# Mutations in a minibinder against the ATP-binding tunicamycin resistance protein

The target is the ATP-binding tunicamycin resistance protein from Bacillales.

Target sequence: MIIWINGTFGAGKTTTAYELQRRLSHSFVYDPERFGYVLMKNIPKEIAIEDFQNYPLWREANYACLKKVAMEYEGIIIVPMTLTNELFFQEIIGNLRTDGIIVHHLTLTASKSTIQKRLNKRFEGKNSWAYQQIEGRLNSLSKDVFREHLETDSMSVEEVVENIAKLFDVELLPDHRTKFRKRIDRLTVQLKEIGLVKQIKN

Starting binder sequence: QARFEDMSDDEQRELREFVPAVFASIRLQYLAARRRAREAAGSLSPETERRLRRRYLRNLARAAMMIEREIFNDD

Computed backbone of the complex, before any changes:
Amino acid sequence: MIIWINGTFGAGKTTTAYELQRRLSHSFVYDPERFGYVLMKNIPKEIAIEDFQNYPLWREANYACLKKVAMEYEGIIIVPMTLTNELFFQEIIGNLRTDGIIVHHLTLTASKSTIQKRLNKRFEGKNSWAYQQIEGRLNSLSKDVFREHLETDSMSVEEVVENIAKLFDVELLPDHRTKFRKRIDRLTVQLKEIGLVKQIKN
Amino acid sequence: QARFEDMSDDEQRELREFVPAVFASIRLQYLAARRRAREAAGSLSPETERRLRRRYLRNLARAAMMIEREIFNDD
């Protein structure tokens, strides 16, 4: 099965995905943005599209790759990715469901102020693209097609993971990490997400 | 949330190894970007060099602030 974690940048998608993975006996975090990086390197800037989701090839590659992985991998596939376009949602998630693949989709939601606080904690510039997109993304993701909606304003990451597991009837393993280890692991994920770290350690 | 003074000696030692590893990753990315820019243009213009160095320093500062906020649990 696939668990798709949708939400605006700063909603906690990537942190939630890796924290969920640590609580599952057999799972894999799939990153759709990797195909975007390939396109960015192989398309000259003068003909490049700013948002790689607008390339049909990006949507087709992720659909084909997720289909293969879902058919051959017996664990849970976790996909932290923003999808705000209903047509793109259908081309990937819709087509996977048509192929008989279980895709559990949720959108992490929060107030604009909560998203801003989360971006501020990673020192995202207030003039950055991510910061400027908050309201538009929240509005787009409020549509019924992007359910289930999980309101996270008053939730810890642990509570978010537990709610996802309850929502999709998934058994969670206990988390035996110390508080220190949890903090380092989450910081590492955040540093990787914003591109400051590629590989640090174990 | 854990605080620096509540950490064991082993945890503090691990943190002292983690911080340089993060900065080394940022430095290596800067050096790679500088090399690619030089290879693409045949030389490294002063404007490109200033832009890459400014990005490097910004990335160092950002990583340092994120690490410090996490250590002191300052929300």
């Amino acid at each position: 099965m696939i668990i798709w974690i949708n939400g605006t940048f700063g909603a906690g998608k990537t942190t939630t995905a890796y924290e969920l993975q640590r609580r599952l006996s057999h799972s894999f975090v799939y990153d759709p943005e990797r195909f975007g990086y390939v396109l960015m390197k192989n398309i000259p800037k003068e003909i490049a599209i700013e948002d790689f989701q607008n390339y049909p090839l990006w949507r087709e590659a992720n659909y084909a790759c997720l289909k293969k992985v879902a058919m051959e991998y017996e664990g849970i596939i976790i996909v932290p990715m923003t999808l705000t376009n209903e047509l793109f949602f259908q081309e990937i998630i819709g087509n996977l469901r048509t192929d008989g693949i279980i895709v559990h989709h949720l959108t992490l939601t929060a107030s604009k102020s909560t998203i801003q606080k989360r971006l501020n904690k990673r020192f995202e510039g207030k003039n950055s693209w991510a910061y400027q997109q908050i309201e538009g993304r929240l509005n787009s993701l409020s549509k019924d097609v992007f359910r289930e909606h999980l309101e996270t304003d008053s939730m810890s990451v642990e509570e978010v993971v537990e709610n996802i597991a309850k929502l999709f009837d998934v058994e969670l393993l206990p988390d035996h990490r110390t508080k220190f280890r949890k903090r380092i692991d989450r910081l590492t994920v955040q540093l990787k997400e914003i591109g400051l770290v590629k590989q640090i350690k174990n | 949330q854990a605080r620096f003074e509540d950490m064991s000696d082993d945890e503090q030692r691990e943190l002292r190894e983690f911080v340089p590893a993060v900065f080394a990753s940022i430095r290596l990315q800067y050096l790679a970007a500088r090399r690619r820019a030089r290879e693409a243009a045949g030389s490294l213009s002063p404007e490109t060099e200033r832009r890459l160095r400014r990005r490097y320093l910004r990335n160092l500062a950002r990583a340092a602030m994120m690490i410090e906020r996490e250590i002191f649990n300052d929300d």

Every structure and every effect on binding described here comes from a predictive model, not from experiment.

1. The first design carries Met7Phe, and its predicted binding strength is higher than that of the starting binder. Position 7, in the loop before the binder's first helix, rests against target Phe180 with either side chain, and a second aromatic ring probably suits that partner better than a flexible methionine. Contacts also shift farther away: binder Ile71 picks up target Arg183 and Leu187, binder Met66 trades target Arg122 for Gln190, and binder Glu70 loses its hydrogen bond and salt bridge to target Arg183. The gain may therefore not be purely local. Phe7 is carried forward.

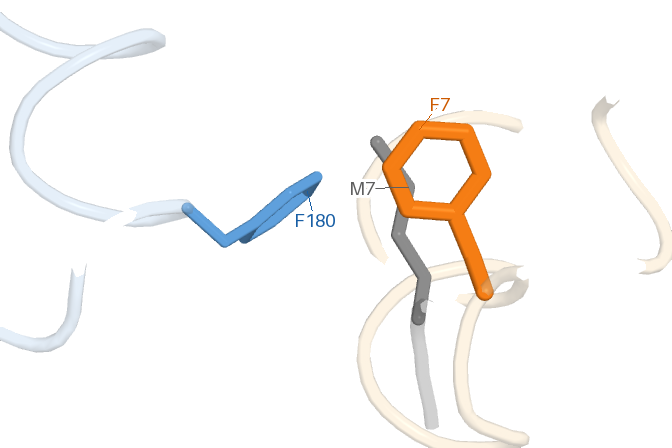
Met7Phe beside target Phe180, with the old side chain in gray, the new one in orange and the target in blue. Dashes in these pictures mark polar contacts in a single prediction; the text follows the consensus of the predictions, so the two can differ.

2. Next is Arg62Asp, in the second helix, and against the best design so far this variant is predicted to bind more weakly. The arginine donates a hydrogen bond to the backbone of target Arg122, lies against Phe123 and forms a salt bridge with Glu124. Aspartate keeps only the Phe123 contact. It is presumably ill suited on two counts, being much shorter and sharing the charge of target Glu124. Arg62 stays.

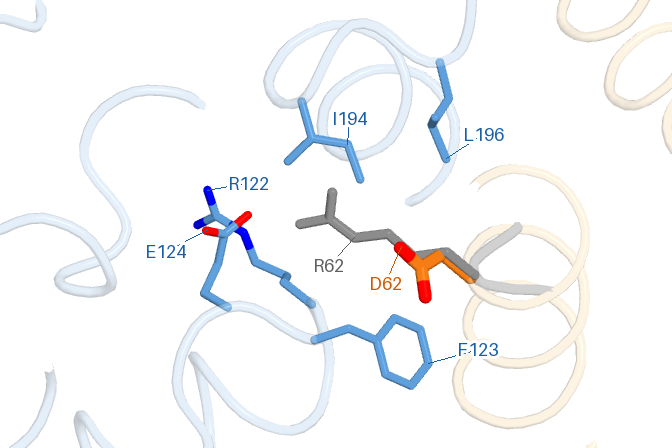
Arg62Asp with target Arg122, Phe123, Glu124, Ile194 and Leu196.

3. With Arg69Glu and Asp74Pro together, modelled binding moves upward from the best design so far. Binder Arg69 leans on target Lys121 and Phe123, whereas the glutamate only grazes Lys121. In the binder's tail, Pro74 replaces a salt bridge to target Arg183 with simple packing on the same residue, and elsewhere binder Phe18 loses touch with target Ile200. Removing a positive charge beside a lysine could help, as could stiffening the tail, but this design cannot separate the two. Both mutations are kept.

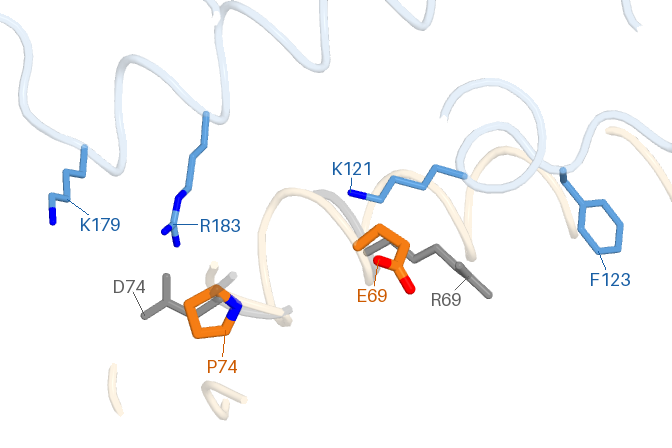
Arg69Glu and Asp74Pro with target Lys121, Phe123, Lys179 and Arg183.

4. For Ser25Asn, in the first helix, the computed result is essentially unaltered binding. Both side chains sit against target Val197, but serine hydrogen-bonds to the backbone of target Leu196, while the longer asparagine reaches the backbone of Lys198 and Gln199. Binder Phe18 regains target Ile200, and binder Val22 lets go of target Val197. It looks like an even exchange along this target loop, and Ser25 is retained.

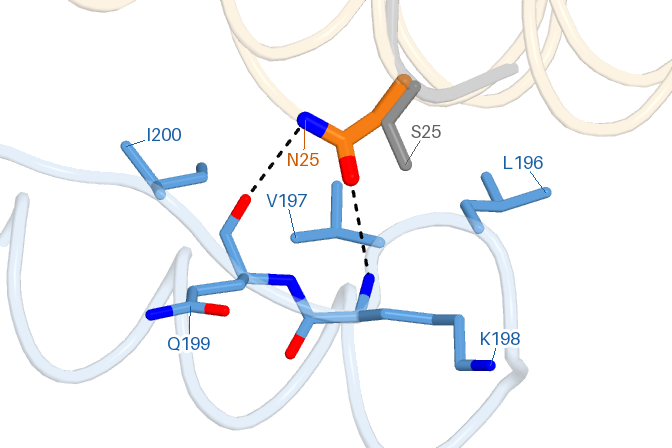
Ser25Asn alongside the target stretch from Leu196 to Ile200.

5. The Arg36Glu design has a higher predicted binding strength than the best design so far. Neither side chain at this first-helix position makes a lasting contact with the target, so contacts do not explain the result. Longer-range electrostatics is one possibility, since the target site is rich in lysine and arginine and the mutation makes the binder more negative. Glu36 is carried forward.

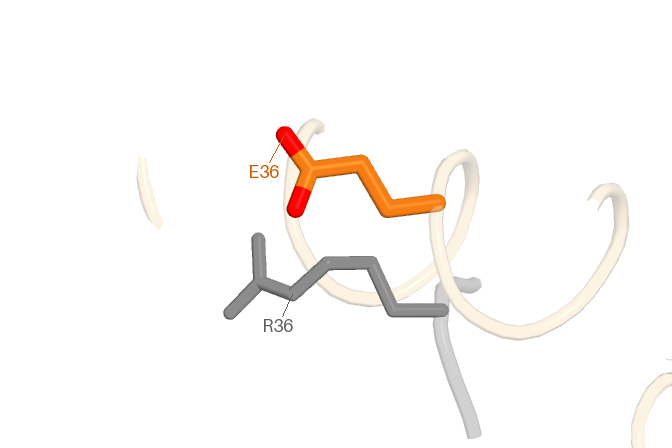
Arg36Glu, with no target residue near enough to be drawn.

6. Glu11Gly, set against the best design so far, is expected to bind more weakly. The glutamate, early in the first helix, lies against target Phe180, which glycine hardly reaches. Even a charged side chain offers methylene groups for an aromatic ring to rest on, and losing them is a likely cost. Glycine may also loosen the helix. Glu11 stays.

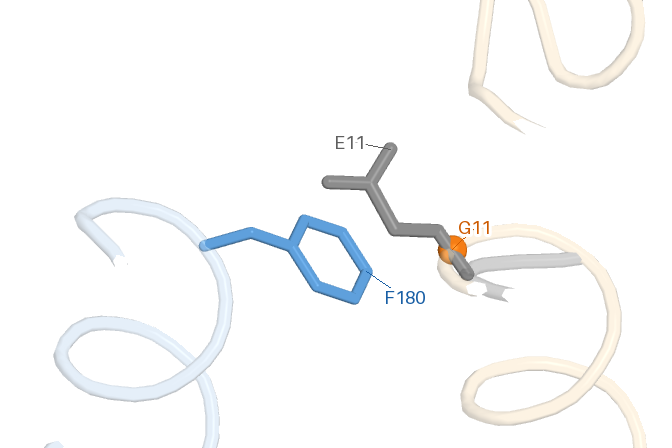
Glu11Gly next to target Phe180.

7. After Gln1Gly, modelled binding moves neither up nor down to any real extent. The binder's first residue has no persistent contact with the target in either form, so there is apparently little for its side chain to contribute. The mutation is not kept.

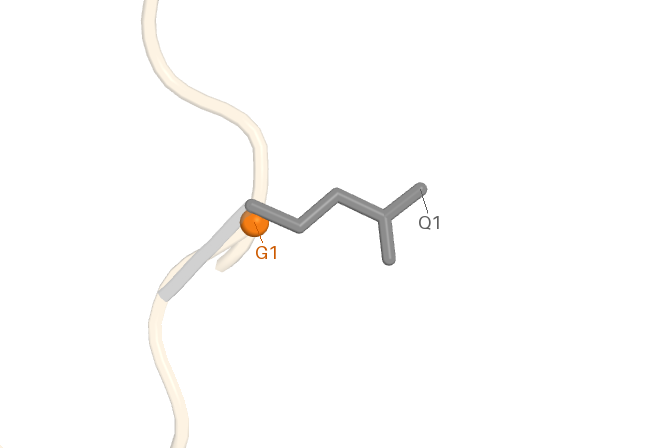
Gln1Gly, with no target residue within drawing range.

8. Computed binding for Met65Phe is about the same as for the best design so far. The methionine, on the second helix, touches target Phe123, and phenylalanine adds target Lys121 to that contact. Binder Ser25 also gains a hydrogen bond to the backbone of target Leu196, but binder Met66 and Glu69 both come away from target Phe123. The ring seems to redistribute the packing without improving it, and Met65 remains.

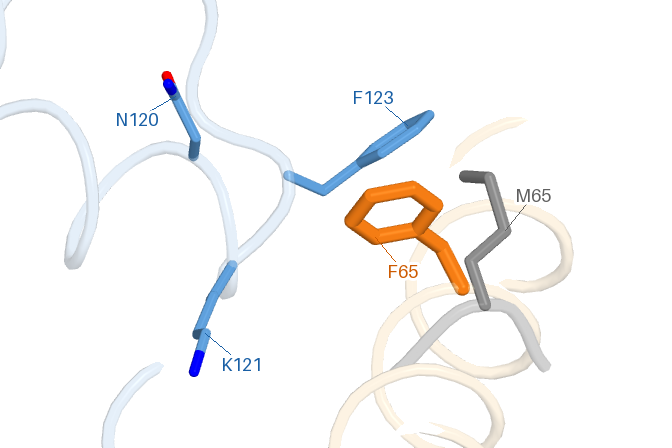
Met65Phe with target Asn120, Lys121 and Phe123.

9. With Arg62Leu, predicted binding strength is lower than for the best design so far. Leucine preserves the arginine's packing against target Phe123, Ile194 and Leu196, but cannot supply the hydrogen bond to Arg122 or the salt bridge to Glu124. Binder Gln29 also loses target Lys198, and binder Met66 loses target Arg122. Since leucine is neutral, charge repulsion cannot be the whole story at this position, and the arginine's polar contacts appear to matter in themselves. Arg62 is kept.

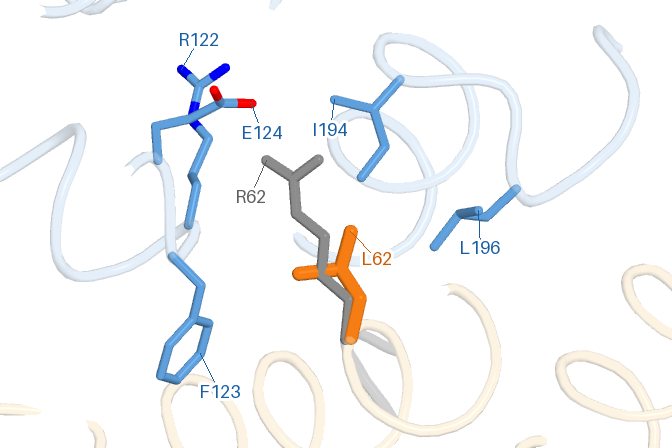
Arg62Leu among target Arg122, Phe123, Glu124, Ile194 and Leu196.

10. Arg62Phe, compared with the best design so far, is predicted to bind less tightly. The ring meets target Phe123 but gives up Ile194 and Leu196 along with both polar contacts, and binder Met66 again loses target Arg122. Acidic, aliphatic and aromatic replacements all fall short, and the simplest reading is that each lacks the guanidinium group that engages target Arg122 and Glu124. The arginine stays.

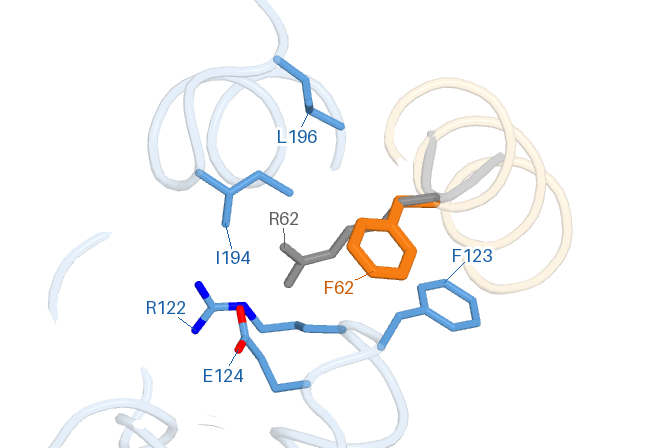
Arg62Phe with target Arg122, Phe123, Glu124, Ile194 and Leu196.

11. Glu69Ala leaves modelled binding about where it stands in the best design so far. In that design the glutamate contacts target Lys121 and Phe123, and alanine keeps only Phe123. A negative charge here thus seems dispensable, which suggests that the gain in design 3 comes from removing the arginine, from adding Pro74, or from both. Glu69 is left in place.

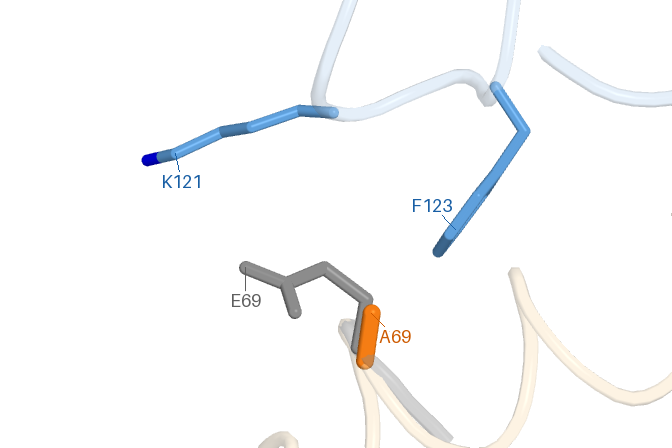
Glu69Ala beside target Lys121 and Phe123.

12. For Phe18Gly and Glu70Ile together, the computed result is far weaker binding. Beforehand, binder Phe18 on the first helix covers target Ile184, Leu187 and Ile200, and binder Glu70 on the second touches Leu187. Afterwards the model cannot place the binder reliably, so there are no new contacts to read. Stripping a large ring from a hydrophobic patch and leaving glycine in a helix is a plausible cause, but neither mutation is tested alone. Both are dropped.

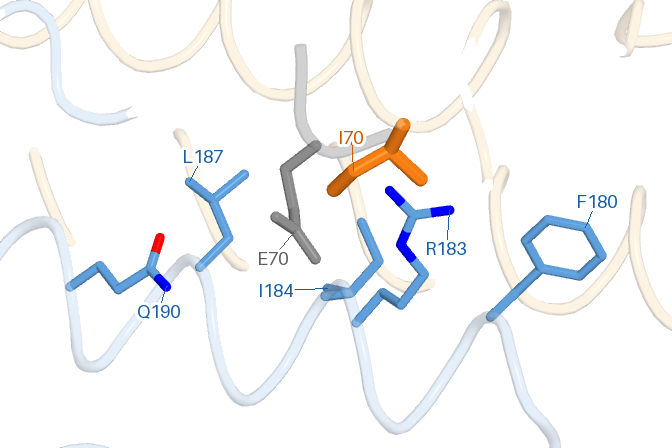
Glu70Ile with target Phe180, Arg183, Ile184, Leu187 and Gln190.

13. Predicted binding strength for Ile71Trp is far lower than for the best design so far. The isoleucine, late in the second helix, fits against target Arg183, Ile184 and Leu187. Tryptophan keeps these and reaches target Phe180, while binder Glu70 recovers its hydrogen bond and salt bridge to target Arg183. However, binder Ile67 comes off target Leu187, and binder Pro74 off target Arg183. The bulky indole may be wedging its neighbours away, although the contacts alone hardly account for so large a drop. Ile71 stays.

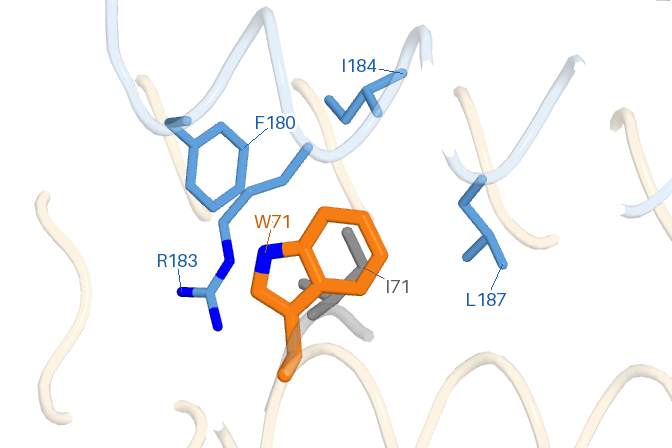
Ile71Trp against target Phe180, Arg183, Ile184 and Leu187.

14. The Met65Leu design and the best design so far are expected to bind about equally. Leucine rests on target Phe123 just as methionine does. Taken with the phenylalanine in design 8, this suggests that the position accepts hydrophobic side chains of quite different shapes. Met65 is retained.

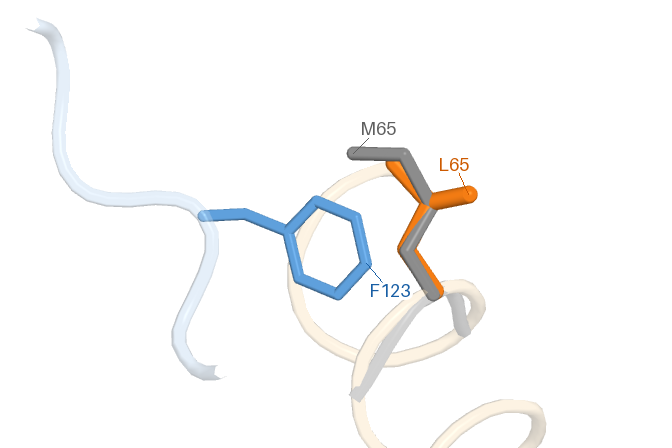
Met65Leu next to target Phe123.

15. With Ala2Tyr and Glu70His, modelled binding moves upward from the best design so far. Binder Ala2 has no regular partner, and the tyrosine just brushes target Arg183. Binder His70 keeps the glutamate's contact with target Leu187 and adds a hydrogen bond to the backbone of target Lys121. That bond is the more visible change, but the mutations arrive together and neither can be credited alone. Both are kept.

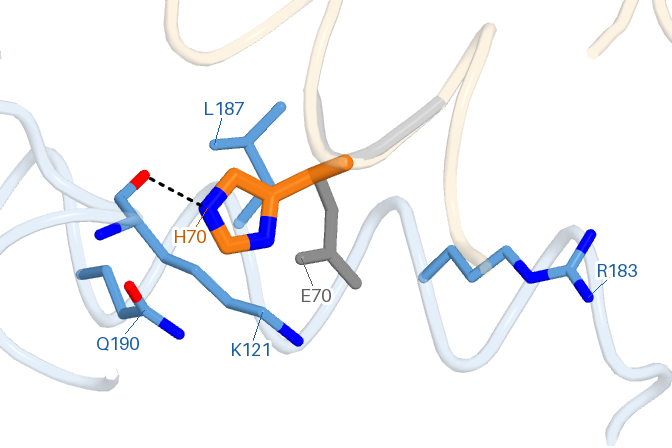
Glu70His with target Lys121, Arg183, Leu187 and Gln190.

Design 15 is the best overall, with a confidently modelled interface and predicted binding far better than at the start. It carries Ala2Tyr, Met7Phe, Arg36Glu, Arg69Glu, Glu70His and Asp74Pro.

Final binder sequence: QYRFEDFSDDEQRELREFVPAVFASIRLQYLAARREAREAAGSLSPETERRLRRRYLRNLARAAMMIEEHIFNPD

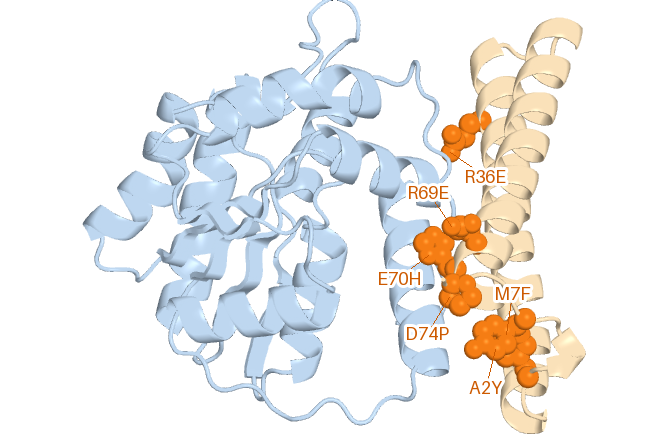
The whole final complex, with the target in pale blue, the binder in pale orange and the side chains that differ from the start as orange spheres.

The predictions favor a binder that covers the hydrophobic face of the target helix running through Phe180, Ile184, Leu187 and Leu191. Around target Phe180, they prefer phenylalanine to methionine at binder position 7, and a side chain long enough to reach the ring at position 11. Binder Phe18, Val22, Met66, Ile67 and Ile71 cover the rest of that face, and fit seems to count for more than bulk at position 71. Binder Ser25 and Gln29 hydrogen-bond to the backbone of the target loop that follows, with asparagine serving about as well at 25.

At the target's Lys121 to Glu124 segment, the predictions favor arginine at binder position 62, where it combines packing, a backbone hydrogen bond and a salt bridge. Position 65 takes methionine, leucine or phenylalanine, and position 69 glutamate or alanine. Glu69 with Pro74, and Tyr2 with His70, are favored as pairs, and away from the interface glutamate is preferred to arginine at position 36. The changes to avoid, on these predictions, are replacing Arg62, putting glycine at 11 or tryptophan at 71, and combining glycine at 18 with isoleucine at 70.